The target is a TnsA endonuclease N-terminal domain-containing protein from Pseudomonadaceae, and the sequence here may be just one domain of it. The site centers on an exposed β-strand that a binder can pair with, flanked by loops, a neighboring strand and a helical patch.

Target sequence: MIRRNSKVSNFTNRGQHFGNLWVVYSHKARRSLTIVNDIELCYWLTFLEFQPDVLKFNLHPAFRILPTKTPRKILLTSEATLVDGALEWHLLYSPEKINFDYLAELREHANSCGATLREFTPATIIPHKYKVMPLLKVCACLAAGKEYSLPPEIVSKAQFYIRQRVRGRMSDLYEQLRDFDTATVHYLVARMFVEGRLKVELSPYFFSPSTEWVSA

The starting design is a 63-residue minibinder: MKFEVAGLPESLQQPLVEHLRKGLAEGKSPQEAVAEFIEIVKRENPEIDIDDLPIVIIIEPED

In silico complex, binder last:
Amino acid sequence: MIRRNSKVSNFTNRGQHFGNLWVVYSHKARRSLTIVNDIELCYWLTFLEFQPDVLKFNLHPAFRILPTKTPRKILLTSEATLVDGALEWHLLYSPEKINFDYLAELREHANSCGATLREFTPATIIPHKYKVMPLLKVCACLAAGKEYSLPPEIVSKAQFYIRQRVRGRMSDLYEQLRDFDTATVHYLVARMFVEGRLKVELSPYFFSPSTEWVSA
Amino acid sequence: MKFEVAGLPESLQQPLVEHLRKGLAEGKSPQEAVAEFIEIVKRENPEIDIDDLPIVIIIEPED
């Protein structure tokens, strides 16, 4: 396994010109995504992939045309469909580089298309950077199991236990599921987490025995 | 530009860098060039699970 640790501390500095490109498997998209820099990686993990309210999304969608007198291209960061069916258009931008008249026109156009414009800046994204490394470990677990069909027995047993206990530590869940191999249990937990059925304390050691969970 | 790659089998790192350089020189986006490479690997080396780990491509400006 090749480590990425030497670059994590430089997220903000490297996103300016030539940032890291990331290729990460997305469970919600069922494919690997190419992400253009560390800020976008943090945004995608926090507000799309591991956001329970987001059912699906389209990252880097094809441009749209803003129907003004002089047509303009709209390059959204993403489009998201929420679990309740609501549609969101996401725009990640630097405040010093944005035209506010353009934002106003874009918001009106989004509304006319039945979508809500959501805006993101580095200031709103950077506070979430501590989540990147643990969430990337969950992404790796999901990728490793992407072709695996979970046995109905482990799913039923886990769902019943989680609903009964409502909360606990991973050691409790691992003990309950001790008859199944560890990789299968980790994948099940990752699946329930990304799908919003389980809330899990984010720590550098997501799967550790002491990590806390709550039924969602 | 200088490129370093992590998260990809060593034998595929230089091929990825070369594919990315060529695609960028032809005016493709980094996203297009990387996506093309991933499809080539899936087609020609299906035994490699290229989705298995995050891949990071570290891009440095040259002096």

All the structures and binding changes below are computational predictions, and none has been checked by measurement.

At the start, the binder's second strand runs along the target's, with backbone hydrogen bonds from binder I55 to target V23 and binder I57 to target L21. The binder's second helix rests against target L21, T34 and V36, while binder loop residues D49 and D51 form salt bridges with target K146. Every substitution is in the binder, and each round builds on the current lead, meaning the best design so far.

Round 1 is I57→A/I58→Y, both in the pairing strand. I57 lies against target L21 as well as bonding to its backbone, and I58 contacts target R14. Here is the predicted call for the pair: binding is down. The variant has no dependable placement on the target. Alanine may leave too little side chain to cover L21, but the tyrosine could also be responsible.

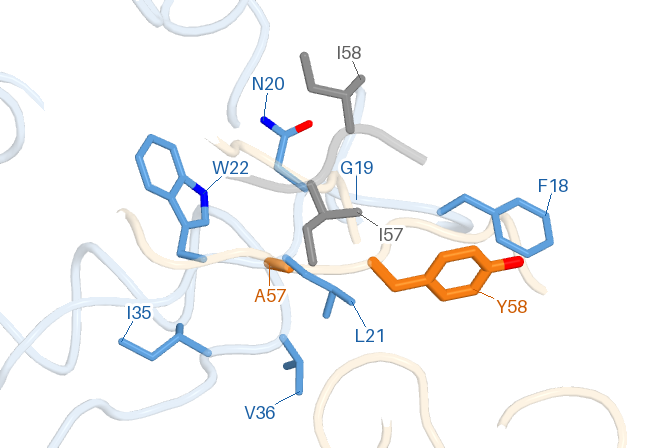
I57→A/I58→Y laid onto the earlier pose near target G19, N20, L21 and W22, with old side chains gray, new ones orange and target residues blue. These views use one predicted model apiece and draw its polar contacts as dashes; the discussion ignores those that don't recur across predictions.

Round 2 is V34→I/P54→K. V34, in the helix, sits against target T34, and P54, in the loop before the strand, only grazes target V23 and V24. The combination is predicted to be unfavorable for binding, and its position on the target is uncertain. Extra bulk in the helix or a looser, charged loop could each be the cause.

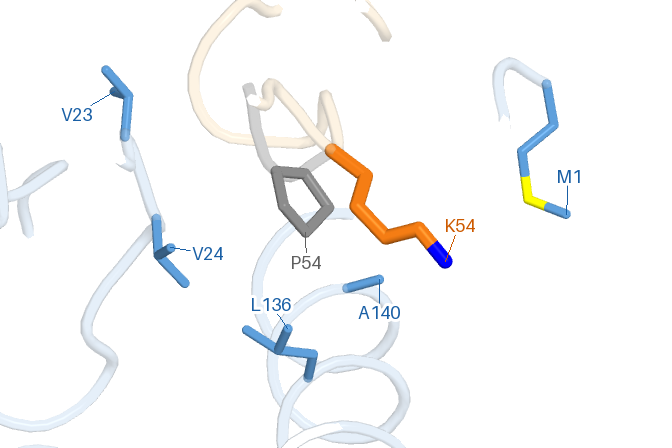
P54→K laid onto the earlier pose, with target V23, V24, L136 and A140.

Round 3 is D51→M/I55→W. Besides its salt bridge, D51 hydrogen-bonds to target S32 and rests against target Y25, while I55 pairs with and covers target V23. The computed binding call is a loss, with no trustworthy complex to inspect. Methionine cannot reproduce aspartate's charged interactions, and tryptophan may crowd the strand, but the two effects can't be separated.

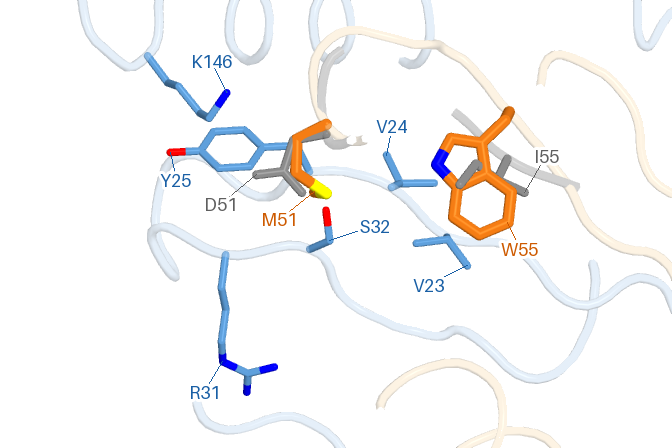
D51→M/I55→W laid onto the earlier pose, with target V23, Y25, S32 and K146.

Round 4 is Q31→K, at a helix position that contacts target T34 and V36. In the prediction, it weakens binding, and the binder no longer settles into a clear position. A threonine and a valine offer no countercharge, so a lysine may be poorly accommodated there.

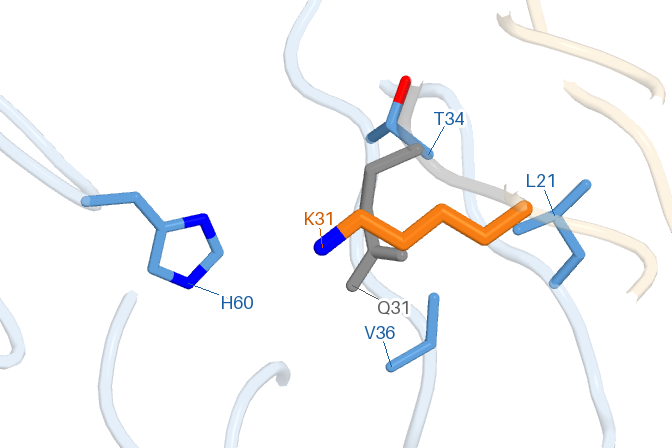
Q31→K, with target L21, T34, V36 and H60.

Round 5 is I58→K, replacing the strand residue that lies against target R14. The binder with this substitution is expected to bind far more avidly than the current lead, so it takes over. K58 itself only brushes target G19 and N20, but the binder as a whole shifts. Binder I59 gains a backbone hydrogen bond to target G19, and binder V34 moves onto target L21 as binder P30 and I59 lose contact with it.

The benefit probably comes from that rearrangement. Lysine is a less natural neighbor for an arginine than isoleucine is, and may tip the binder into a position where the strand pairing runs farther.

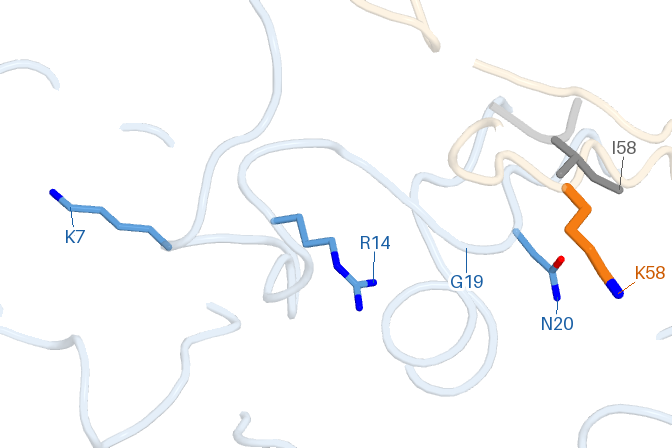
I58→K, with target K7, R14, G19 and N20.

Round 6 is F37→Y/K58→I. F37, in the helix, has no consistent target contact, and K58 has only its light touch on target G19 and N20. By the prediction, this variant probably binds much less strongly, and it lacks a reliable docked arrangement. Restoring isoleucine plausibly undoes the previous gain, though the added tyrosine hydroxyl may contribute.

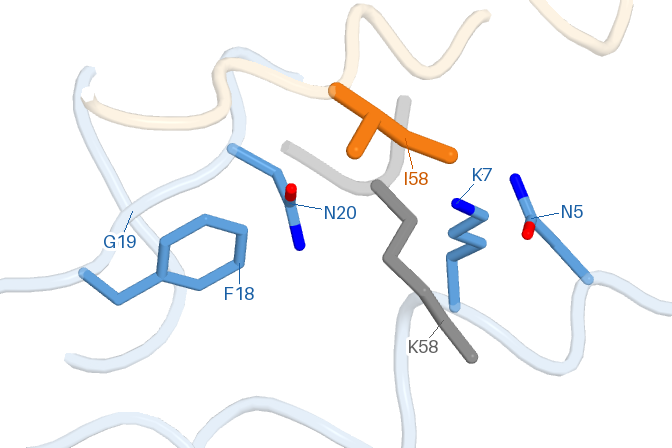
K58→I, with target K7, F18, G19 and N20.

Round 7 is Q31→T/D52→S. Q31 contacts target T34 and V36, and loop residue D52 skims target A140 and A143. The predicted call here is that binding is up, and both substitutions are carried forward. The new residues touch the same partners as the old, so the contacts don't explain the gain. Threonine may fit compactly, or serine may spare the cost of holding a charge beside two alanines.

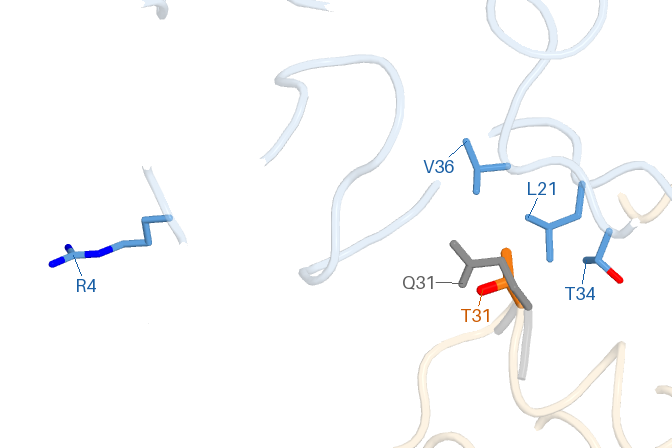
Q31→T, with target R4, L21, T34 and V36.

Round 8 is I57→V/I59→A. I57 has both backbone and side-chain contact with target L21, while I59 rests on target F18 and bonds to the backbone of target G19. The pair is computed to be strongly unfavorable for binding. V57 keeps the backbone bond but loses the packing against L21, and A59 still reaches F18 but loses the bond to G19. Trimming both side chains seems to loosen the paired strand, although neither can be blamed alone.

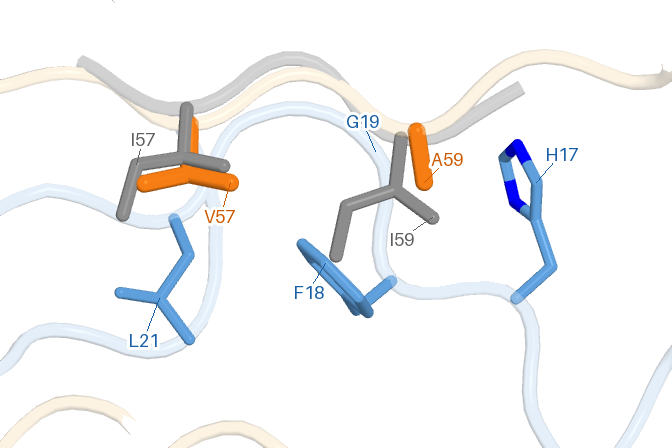
I57→V/I59→A, with target H17, F18, G19 and L21.

Round 9 is I55→K, at the strand position that hydrogen-bonds to target V23 and lies against its side chain. The predicted binding call is a gain, and this becomes the current lead. K55 keeps both interactions and adds no new ones, so the reason isn't evident from the contacts. Lysine's hydrocarbon stem can plausibly cover the valine while its charged tip stays in water.

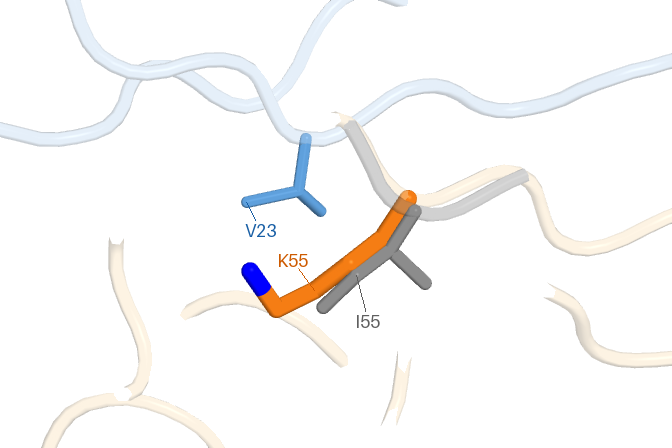
I55→K, with target V23.

Round 10 is P54→A. In the current lead, this loop proline nestles against L136 and A140 in the target's helical patch. The substitution is predicted to weaken binding sharply. A54 loses both contacts and makes only a glancing one with target V23. The proline ring likely does two jobs, filling a nonpolar spot and stiffening the loop that leads into the strand.

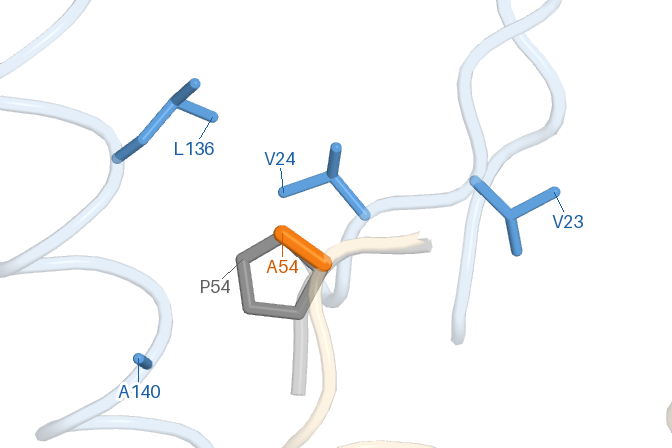
P54→A, with target V23, V24, L136 and A140.

Round 11 is V34→Y, at the helix position now resting on target L21. With it, the binder is expected to bind far less avidly than the current lead, and no convincing complex emerges. An aromatic ring is probably too large for the space between the helix and the target's sheet. That would fit round 2, where a larger residue here was also part of a predicted loss.

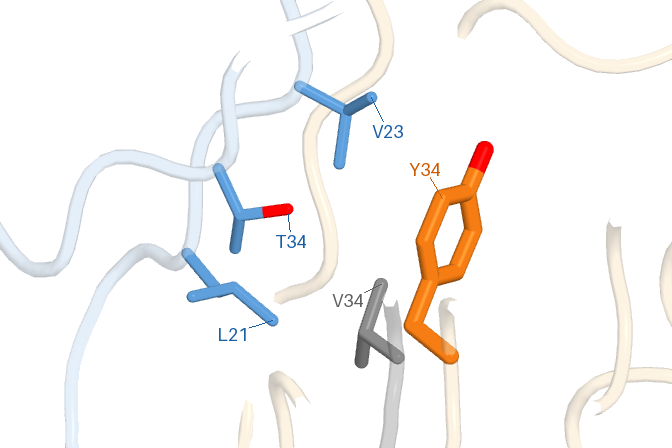
V34→Y, with target L21, V23 and T34.

Round 12 is A35→E/P54→A. Helix residue A35 is just within reach of target T34, and P54 sits against target L136 and A140. The modelling says this variant probably binds much less strongly. E35 gains a hydrogen bond to target T34 and binder S52 settles against target A143, but A54 again loses the helical patch, and binder D51 loses its salt bridge to target K146. Since P54→A alone is so costly, it is the likely cause, and the new hydrogen bond doesn't make up for it.

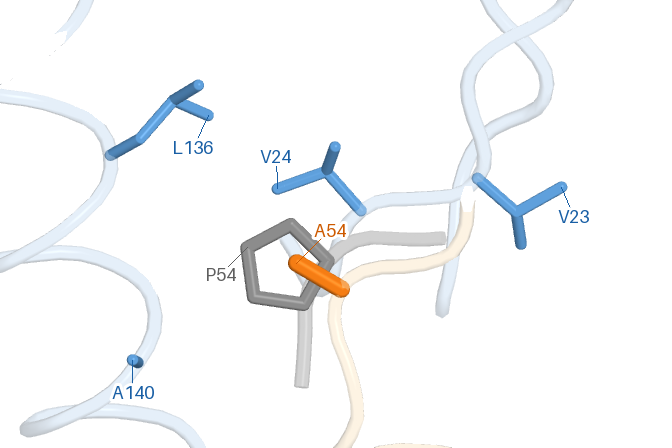
P54→A as part of the double substitution, with target V23, V24, L136 and A140.

Round 13 is T31→Q, restoring the original residue against target T34 and V36. Here the computed call is that binding is about flat, and the lead keeps threonine. Glutamine touches the same partners, so either neutral polar residue seems to serve. This suggests that D52→S supplied the gain in round 7, though it is never tested alone.

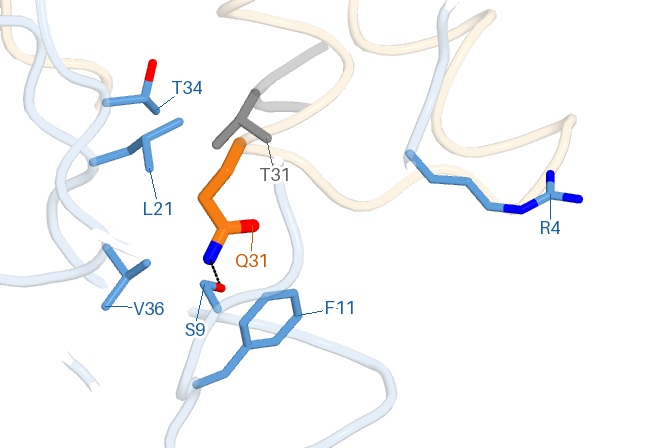
T31→Q, with target R4, L21, T34 and V36.

Round 14 is I57→L, at the strand residue that both bonds to and covers target L21. The swap is predicted to be very unfavorable for binding. L57 retains the backbone bond but loses side-chain contact, just as valine did. Leucine matches isoleucine in size, so shape is the likely issue: isoleucine combines the β-branching that suits a strand with enough reach to meet L21.

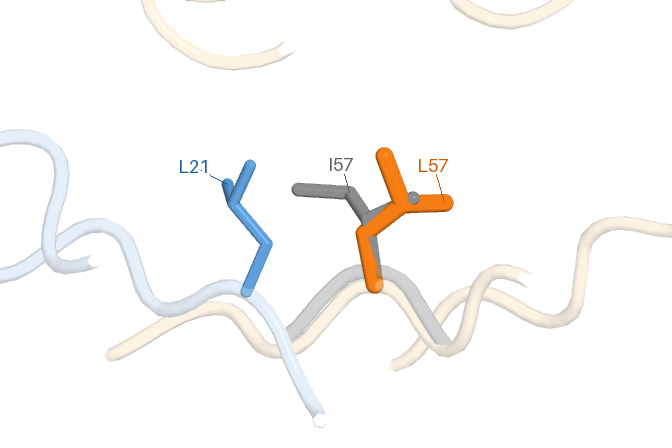
I57→L, with the old binder laid onto the new pose beside target L21.

Round 15 is K55→E/P61→D. K55 pairs with and lies against target V23, and P61, just past the strand, rests on target F18. The predicted binding call is a large loss, with the binder's placement left unresolved. Both substitutions put acidic groups next to nonpolar target residues, which may be the trouble, but their shares are unknown.

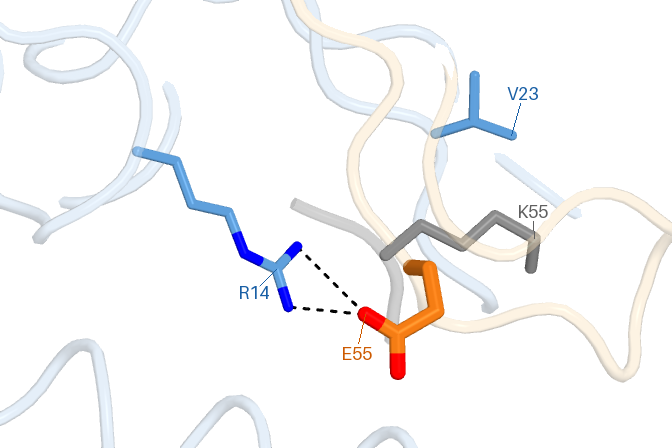
K55→E, with target R14 and V23.

Round 16 is D51→P/K58→A. D51 engages target Y25, S32 and K146, while K58 lightly contacts target G19 and N20. Together they are predicted to weaken binding severely, leaving no well-defined complex. Proline removes the carboxylate and constrains the loop, and alanine removes the lysine that brought the shift in round 5. Either could be enough.

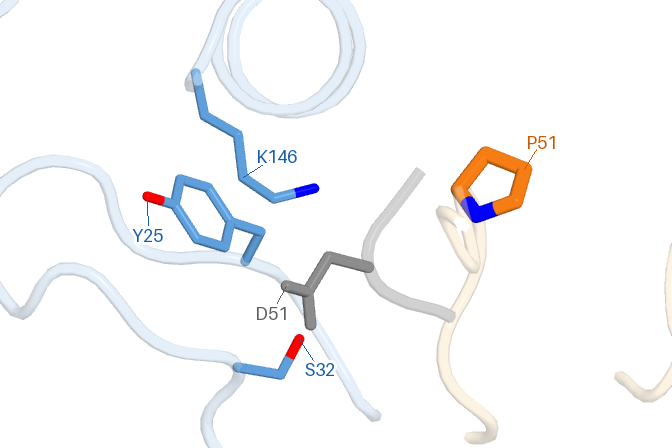
D51→P laid onto the earlier pose, with target Y25, S32 and K146.

Round 17 is V56→I, at a strand position lying against target N20 and W22. This binder is expected to bind less avidly than the current lead. I56 touches the same residues, so the contacts leave the drop unexplained. The extra carbon may simply be a little too much beside the tryptophan.

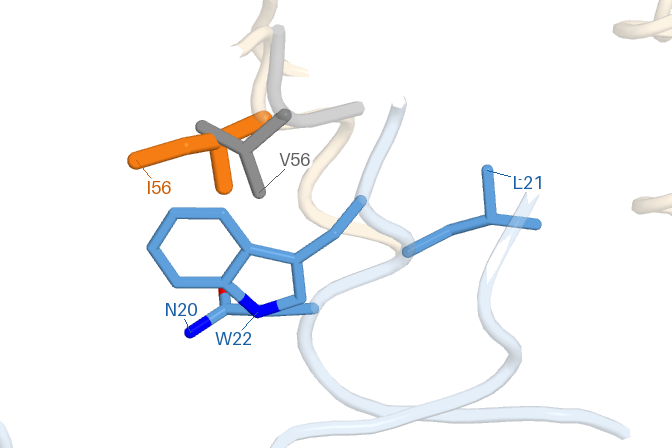
V56→I, with target N20, L21 and W22.

The best design overall is the one from round 9, carrying Q31→T/D52→S/I55→K/I58→K. It is predicted to bind far better than the start, with a confidently modelled interface.

Final sequence: MKFEVAGLPESLQQPLVEHLRKGLAEGKSPTEAVAEFIEIVKRENPEIDIDSLPKVIKIEPED

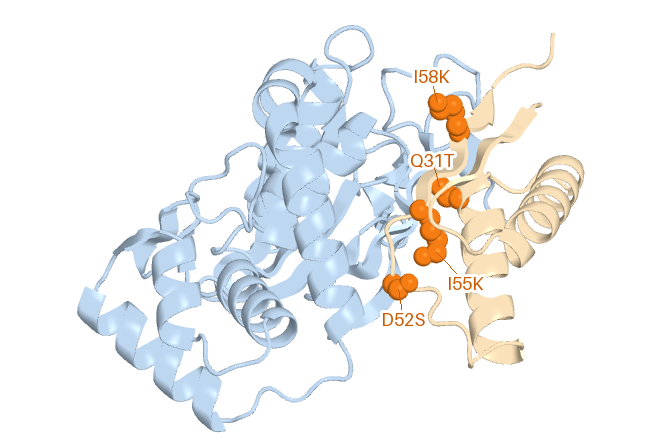
The whole final complex, with the target pale blue, the binder pale orange and the side chains that differ from the start as orange spheres.

For this target, the predictions favor a binder strand whose positions 55, 57 and 59 pair with the backbone of target V23, L21 and G19. Along that strand, they favor isoleucine specifically at 57, valine at 56 against target N20 and W22, and lysine over isoleucine at 55 and 58. Binder I59 and P61 supply nonpolar cover for target F18, though neither is tested alone.

In the binder's loop, the predictions favor proline at 54 against target L136 and A140, and probably serine over aspartate at 52. Acidic residues at 49 and 51 complement target K146, although the case for D51 rests on double substitutions and D49 is never varied. In the helix, a compact valine at 34 suits target L21, and threonine or glutamine at 31 suits target T34 and V36.

The changes predicted to hurt are lysine at 31, an aromatic ring at 34, alanine in place of the proline at 54, and even conservative swaps at 56 and 57. Shrinking 57 and 59 together, or making both 55 and 61 acidic, also fares badly.